Side-chain preferences of a nanobody designed against Psychromonas FliT

The target was the flagellar protein FliT from Psychromonas, or possibly one domain of it. The site was a mostly helical surface with exposed hydrophobic side chains among polar and charged ones. All structures and binding effects described here were computed, not measured.

Target sequence: MRDNALQQSYIKQVKLLTGGLQRATEHEDLDQISKYEAVIEKLLTDLAGKEIPPALRLALSKLKVQHEQTSEIITEKLNDVKSALVNLNKSKKRMGAYSQSSITNIIVKA

Starting nanobody: QVQLVESGGGLVQAGGSLRLSCAASGYTDSILLMGWYRQAPGKERELVAGIFISLGDPYYADSVKGRFTISRDNAKNTVYLQMNSLKPEDTAVYYCAAKERGSLPFDYWGQGTQVTVSS

Backbone model:
Amino acid sequence: MRDNALQQSYIKQVKLLTGGLQRATEHEDLDQISKYEAVIEKLLTDLAGKEIPPALRLALSKLKVQHEQTSEIITEKLNDVKSALVNLNKSKKRMGAYSQSSITNIIVKA
Amino acid sequence: QVQLVESGGGLVQAGGSLRLSCAASGYTDSILLMGWYRQAPGKERELVAGIFISLGDPYYADSVKGRFTISRDNAKNTVYLQMNSLKPEDTAVYYCAAKERGSLPFDYWGQGTQVTVSS
Repeated sequence: MRDNALQQSYIKQVKLLTGGLQRATEHEDLDQISKYEAVIEKLLTDLAGKEIPPALRLALSKLKVQHEQTSEIITEKLNDVKSALVNLNKSKKRMGAYSQSSITNIIVKA
Repeated sequence: QVQLVESGGGLVQAGGSLRLSCAASGYTDSILLMGWYRQAPGKERELVAGIFISLGDPYYADSVKGRFTISRDNAKNTVYLQMNSLKPEDTAVYYCAAKERGSLPFDYWGQGTQVTVSS
């Protein structure tokens, strides 16, 4: 990634999405979590296979930390509704899109 | 294809305000985000602001934070850049850009609009 303007744009995008996911997680707002996760997945797909500059890698590492915190909250809420929603344990795969190896590999490399 | 048309540029005195518009037309359903970049003579292009279309959340370069506001009119496929407290160093050609899902880098660019801030 050689264009400084695009690098700064990605850094701002990642920081914005990290903060948005953090706020959605603090409010336990599953709908907002899902919306931020969907946009984050598209962004990480855009970055797949690219060399990640150090500043962007740092921002992505902070996103990874937030994703882990969000995943814990999602797991706790799923347990709270477990009796009626056994199928939601199967949907951890959908809500845990960040744990797919390709997405996880991008975040871990940051 | 998507076409982007900027408008609203011009000459303004320092401390003044301008509002830029960027109208997107064509096949706009898959636009992920839109943004503004600028390039002053002899300088590299730099980020100004962007907005995620589905989230409505904006982001800004540090140099314009608190002075500029990006927004979107959902009904018109149009984004705006409200530029307040303009400084001579804001003088540049301002470009609208749009990115579709799954494409890198920005897919579409406008032709640019000149903003000139006199001291």

Numbering runs sequentially along each chain and follows no antibody scheme. Initially, the nanobody's CDR2 covered target Gln13, Leu16, Leu17, Tyr36 and Val39, its framework lay along the target's N-terminal stretch, and CDR1 and CDR3 both reached target Lys42. Each variant was made from, and compared with, the working design, meaning the best one so far.

The CDR2 mutation p.Phe52Met was strongly disfavored by the calculation. Binder Phe52 had rested against target Gln13, Leu16, Leu17 and Val39, whereas the variant could not be placed reliably. Methionine is also hydrophobic, but its flexible chain probably could not replace a flat, rigid ring.

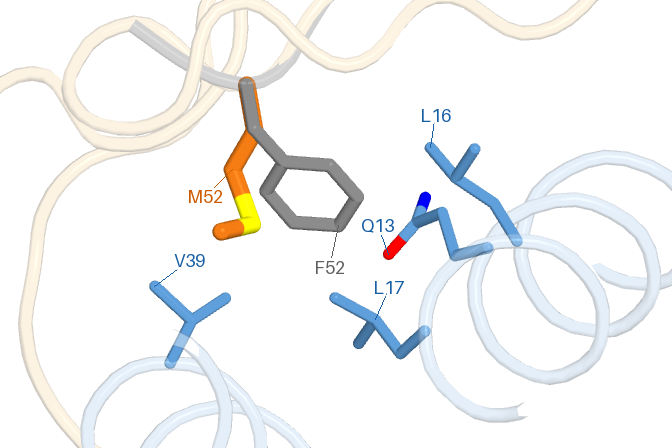
The p.Phe52Met variant laid onto the earlier pose near target Gln13, Leu16, Leu17 and Val39, with the old side chain gray, the new one orange and target residues blue. Dashes in these pictures mark polar contacts in a single prediction; only those that persist from model to model count as bonds in the text.

Also in CDR2, p.Leu55Gly + p.Asp57Asn scored far below the working design. Binder Leu55 had packed against target Lys35, Tyr36 and Val39, while Asp57 touched target Leu16 and hydrogen-bonded to Tyr36. No dependable binding mode emerged. Losing the leucine's nonpolar surface was a plausible cause, but the mutations were not tested separately.

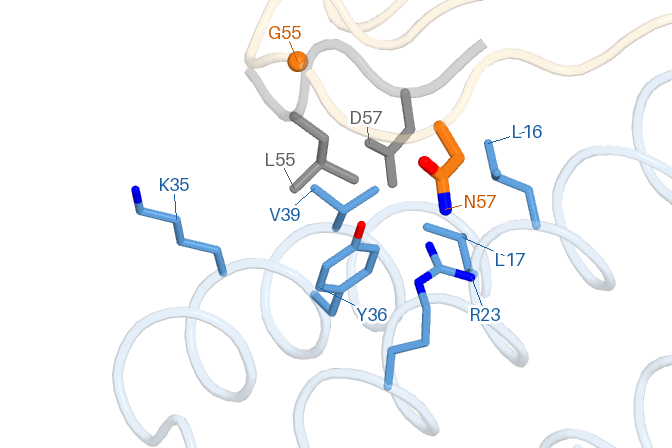
The p.Leu55Gly + p.Asp57Asn variant on the earlier pose, with target Leu16, Lys35, Tyr36 and Val39.

The CDR2 mutation p.Pro58Ala was predicted to be beneficial and was carried forward. Both proline and alanine only grazed target Leu16, but neighboring binder Asp57 now packed against target Tyr36. Removing proline's backbone constraint may have let the loop settle.

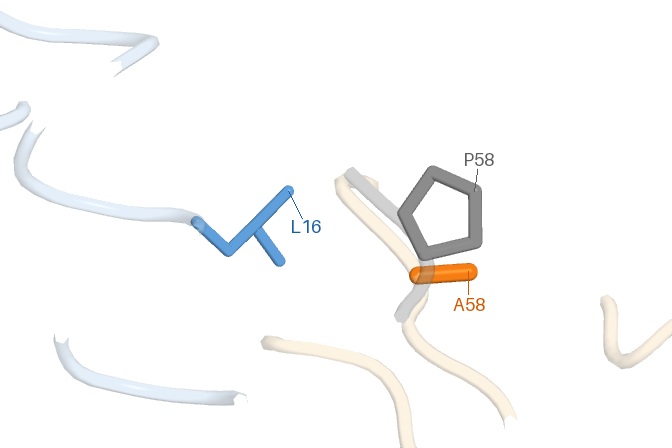
Binder p.Pro58Ala beside target Leu16.

In CDR1, p.Leu32Tyr scored above the working design and was kept. Both side chains lay against target Lys42, and an aromatic ring may offer a broader surface for lysine's long chain. The gain came despite lost contacts between binder Leu47 and target Lys12, and between binder Arg101 and Lys42.

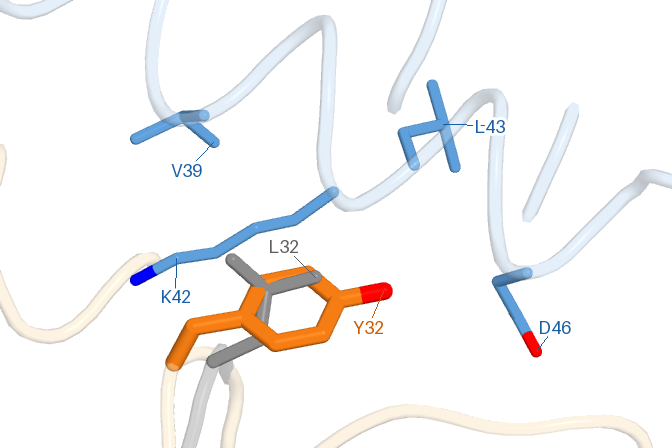
Binder p.Leu32Tyr with target Val39, Lys42, Leu43 and Asp46.

The calculation predicted that p.Phe52Trp would greatly weaken binding. Phenylalanine's fit against target Gln13, Leu16, Leu17 and Val39 gave way to an uncertain placement of the nanobody. Aromatic character was apparently not enough, and the larger indole may not have fitted.

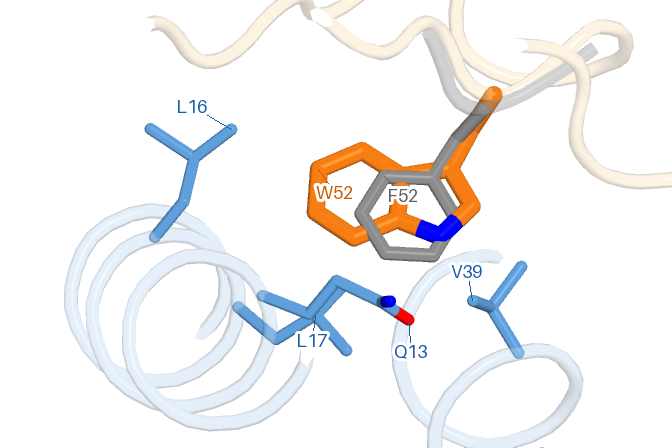
Binder p.Phe52Trp with target Gln13, Leu16, Leu17 and Val39.

The pair p.Tyr59Glu + p.Gly102Leu was predicted to be highly deleterious. In CDR2, Tyr59 had hydrogen-bonded to target Ser9 and Gln13 and packed against Lys12, Gln13 and Leu16, while CDR3 Gly102 only skimmed target Thr45, Asp46 and Lys50. The variant had no convincing docked position. The tyrosine had more to lose, although either mutation could have contributed.

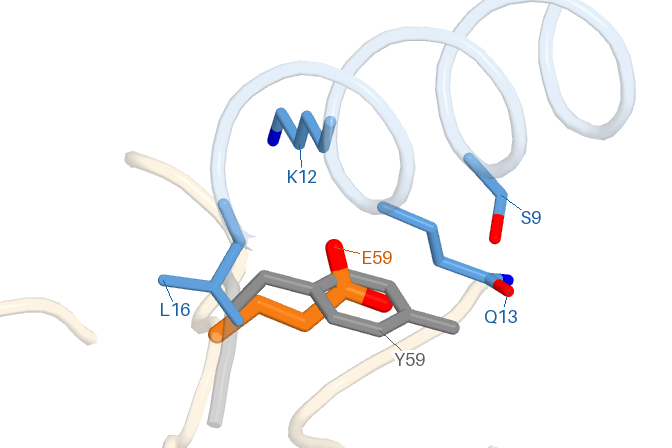
Binder p.Tyr59Glu with target Ser9, Lys12, Gln13 and Leu16.

The single mutation p.Tyr59His fell far below the working design. Histidine still touched target Lys12 and Gln13, but the hydrogen bonds to Ser9 and Gln13 and the Leu16 contact disappeared, and the nanobody shifted. This suggested that the position needed tyrosine's reach and hydroxyl.

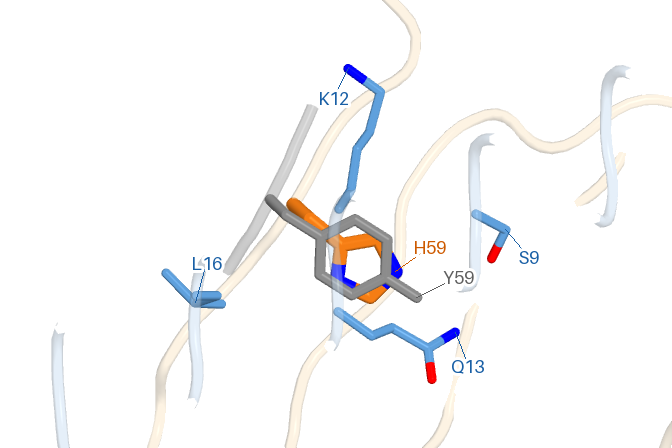
Binder p.Tyr59His with target Ser9, Lys12, Gln13 and Leu16.

Combining p.Tyr32Asp + p.Pro105Phe was heavily disfavored by the calculation. Binder Tyr32 had lain against target Lys42, and CDR3 Pro105 against target Leu6, but the variant yielded no trustworthy complex. An acid near lysine and a ring near leucine both look reasonable, yet lost packing or an altered CDR3 shape may have outweighed any attraction.

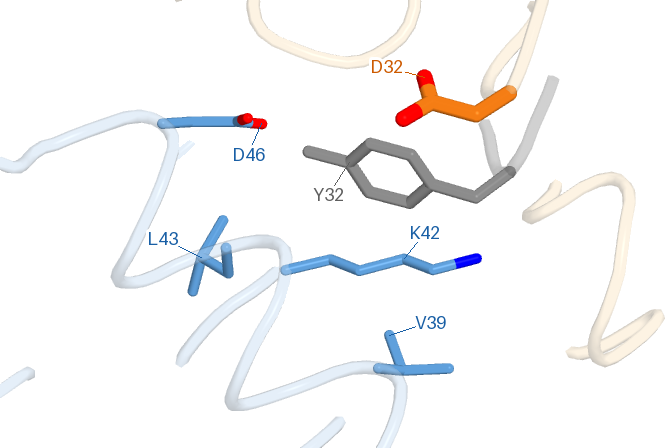
Binder p.Tyr32Asp with target Val39, Lys42, Leu43 and Asp46.

In CDR3, p.Arg101Pro + p.Ser103Ala was predicted to strengthen binding and entered the working design. Arg101 had been left without a stable partner, whereas Pro101 packed against target Lys42. Neither residue at 103 made a lasting contact, and binder Leu47 regained target Lys12. Removing a positive charge near Lys42 may have helped, but credit belonged to the pair.

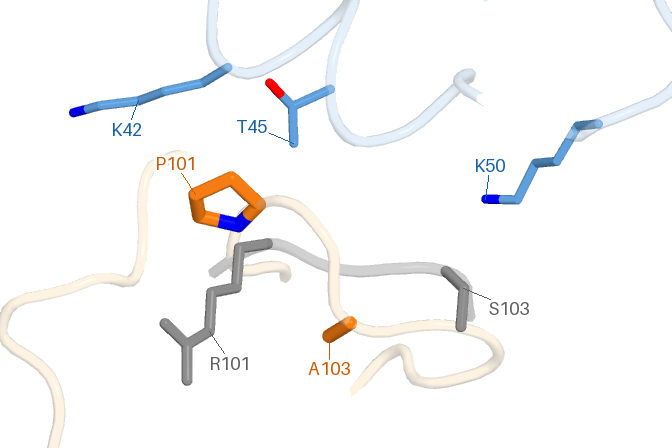
Binder p.Arg101Pro + p.Ser103Ala with target Lys42, Thr45 and Lys50.

With p.Tyr32Arg, predicted binding weakened sharply. Arginine lost tyrosine's contact with target Lys42 and found no steady replacement. The nanobody moved, pulling binder Leu33 off target Gln13 and binder Leu47 off target Lys12. Repulsion from Lys42 was plausible, though the aspartate-containing variant had also fared poorly, so the common problem may have been losing an uncharged packing surface.

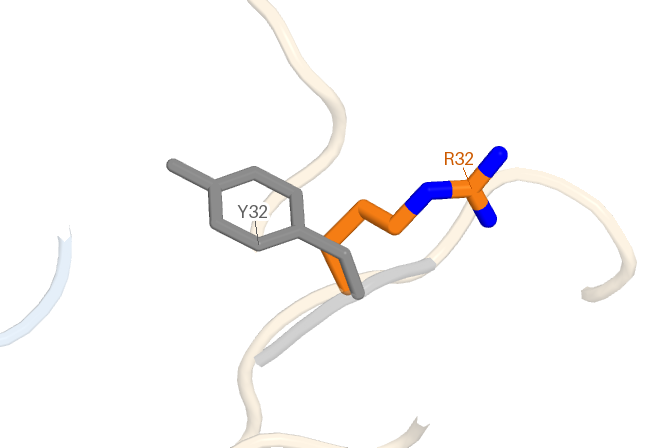
Binder p.Tyr32Arg with the old binder laid onto the new pose and no target residue close enough to draw.

The CDR3 mutation p.Lys99Arg was predicted to be neutral and was not kept. Lys99 had packed against target Tyr10 and Asp46, forming a salt bridge with the latter, but sat near the like-charged Lys50. Arginine retained only Tyr10 and added a hydrogen bond to target Gln13, while binder Tyr59 lost its bond to target Ser9. Gains and losses may have canceled.

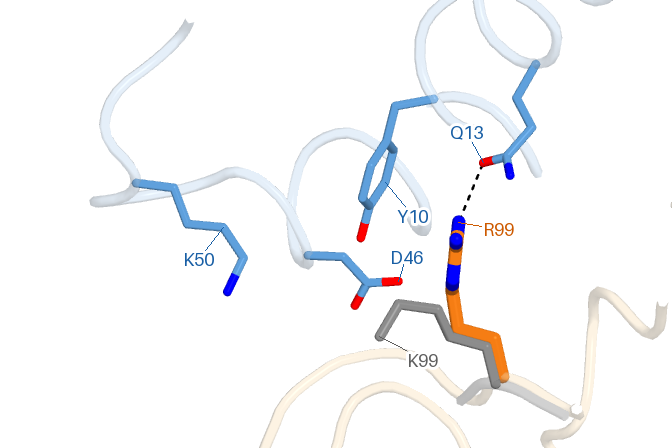
Binder p.Lys99Arg with target Tyr10, Gln13, Asp46 and Lys50.

Further along CDR3, p.Leu104Ala scored level with the working design, which stayed unchanged. Alanine gave up leucine's contact with target Lys50, and binder Lys99 no longer sat close to that lysine. Either the packing mattered little or reduced repulsion offset its loss.

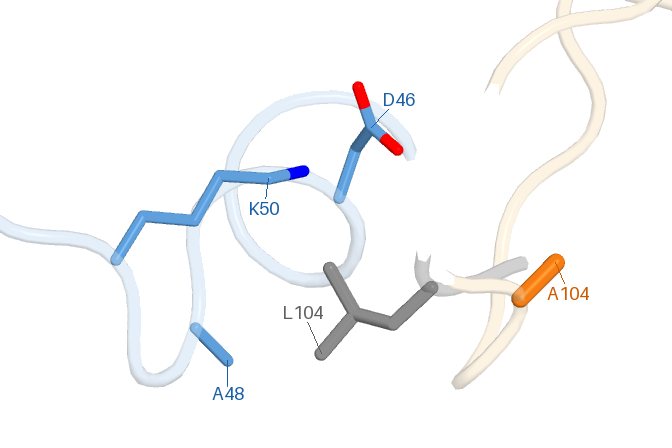
Binder p.Leu104Ala with target Asp46, Ala48 and Lys50.

For p.Lys99Val + p.Asp107Trp, the predicted effect was neutral, and neither mutation was retained. Valine only brushed target Asp46, giving up the salt bridge. At CDR3 position 107, aspartate had scarcely reached target Leu6, while tryptophan packed against Leu6 and Tyr10 and hydrogen-bonded to Tyr10. The new ring may have compensated, or the salt bridge may have been worth little.

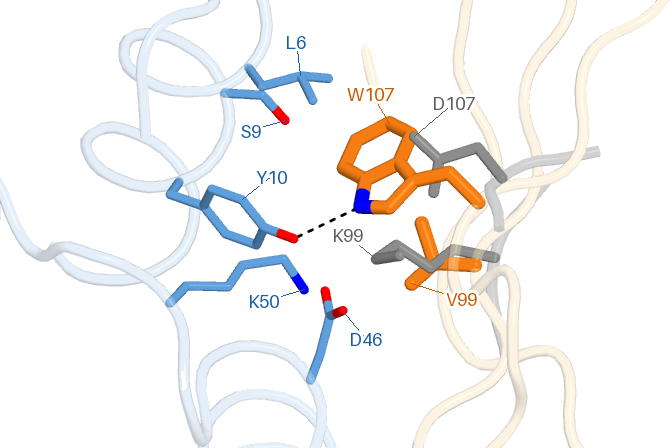
Binder p.Lys99Val + p.Asp107Trp with target Leu6, Ser9, Tyr10, Asp46 and Lys50.

The combination p.Leu55Tyr + p.Leu104Glu was predicted to be severely deleterious. Tyr55 left the leucine's patch of target Lys35, Tyr36 and Val39 and merely grazed His27. Glu104 made no stable contact, even with target Lys50, and binder Lys99 stopped packing against target Asp46. Since alanine had been tolerated at 104, position 55 was the likelier cause, though the added charge could also have hurt.

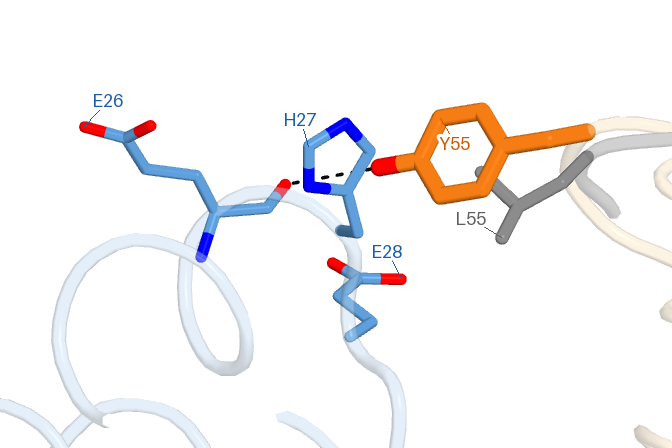
Binder p.Leu55Tyr with the old binder laid onto the new pose, near target Glu26, His27 and Glu28.

The variant p.Ala58Gly + p.Pro101Leu scored about the same as the working design and was set aside. Glycine, like alanine, hardly touched target Leu16. Leucine preserved proline's contact with target Lys42 and added Thr45. Proline's rigidity therefore seemed dispensable at 101, unless the two mutations offset each other.

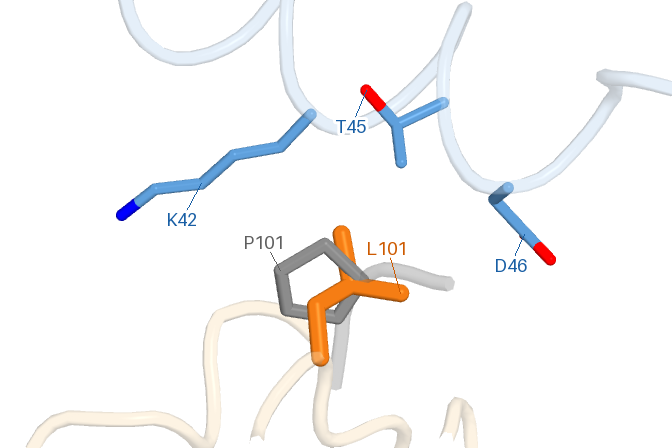
Binder p.Pro101Leu with target Lys42, Thr45 and Asp46.

Adding a hydroxyl through p.Phe52Tyr was disfavored by the calculation, though less severely than methionine or tryptophan. Tyrosine kept the packing against target Gln13, Leu16, Leu17 and Val39 and gained a hydrogen bond to Gln13, so contacts did not explain the decline. Burying a polar group in this largely hydrophobic patch may have carried a cost.

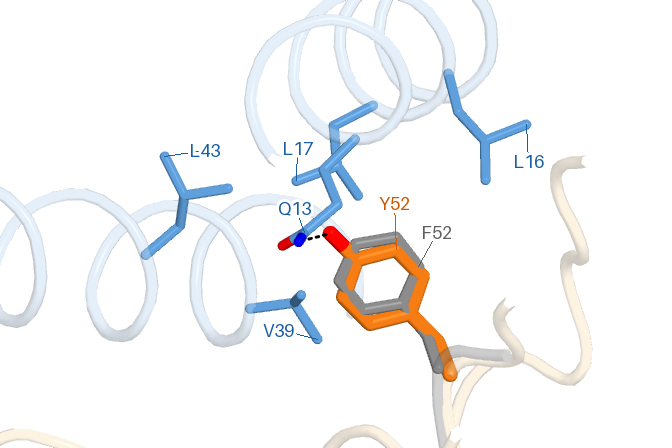
Binder p.Phe52Tyr with target Gln13, Leu16, Leu17, Val39 and Leu43.

The CDR3 mutation p.Gly102Tyr was predicted to be neutral and was not adopted. Glycine had only skirted target Thr45 and Asp46, whereas tyrosine packed against Thr45, as did binder Pro101 in this variant. This edge of the site apparently had room for bulk without rewarding it.

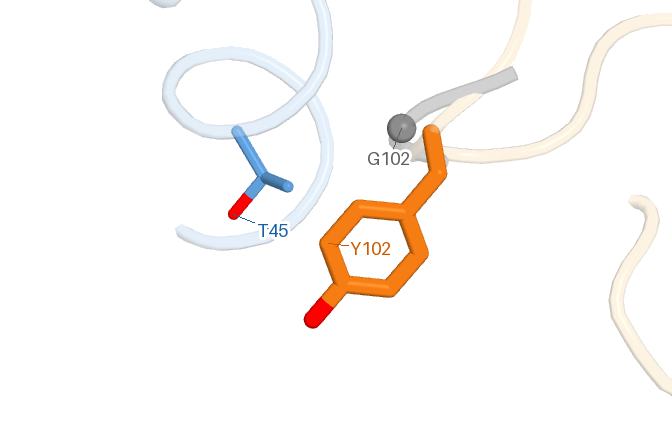
Binder p.Gly102Tyr beside target Thr45.

The best design overall carried p.Leu32Tyr + p.Pro58Ala + p.Arg101Pro + p.Ser103Ala. It scored far above the starting nanobody, with a confidently modelled interface.

Final nanobody: QVQLVESGGGLVQAGGSLRLSCAASGYTDSIYLMGWYRQAPGKERELVAGIFISLGDAYYADSVKGRFTISRDNAKNTVYLQMNSLKPEDTAVYYCAAKEPGALPFDYWGQGTQVTVSS

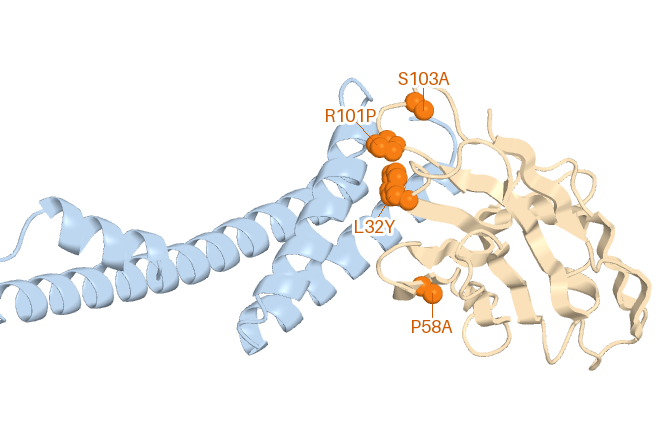
The final complex, with the target pale blue, the binder pale orange and side chains that differ from the start as orange spheres.

The predictions favored an interface centered on the binder's CDR2. Phenylalanine at 52 suited the patch around target Leu16, Leu17 and Val39, and tyrosine at 59 combined packing with hydrogen bonds to target Ser9 and Gln13. Leucine at 55 and aspartate at 57, both against target Tyr36, looked worth preserving, although they were only changed in double mutants. At 58, alanine was preferred to proline.

Facing target Lys42, the calculation favored uncharged packing: tyrosine at binder position 32 and, less certainly, proline or leucine at 101. The framework supplied salt bridges from Arg45 to target Asp3 and from Asp62 to target Lys12, plus a hydrogen bond from Tyr37 to target Ser9, but these residues were never varied. Binder positions 99, 102, 104 and 107 tolerated some changes without predicted gain. The changes to avoid, by these predictions, were a flexible, larger or more polar residue at 52, a shorter one at 59, and a charge at 32, especially a positive one.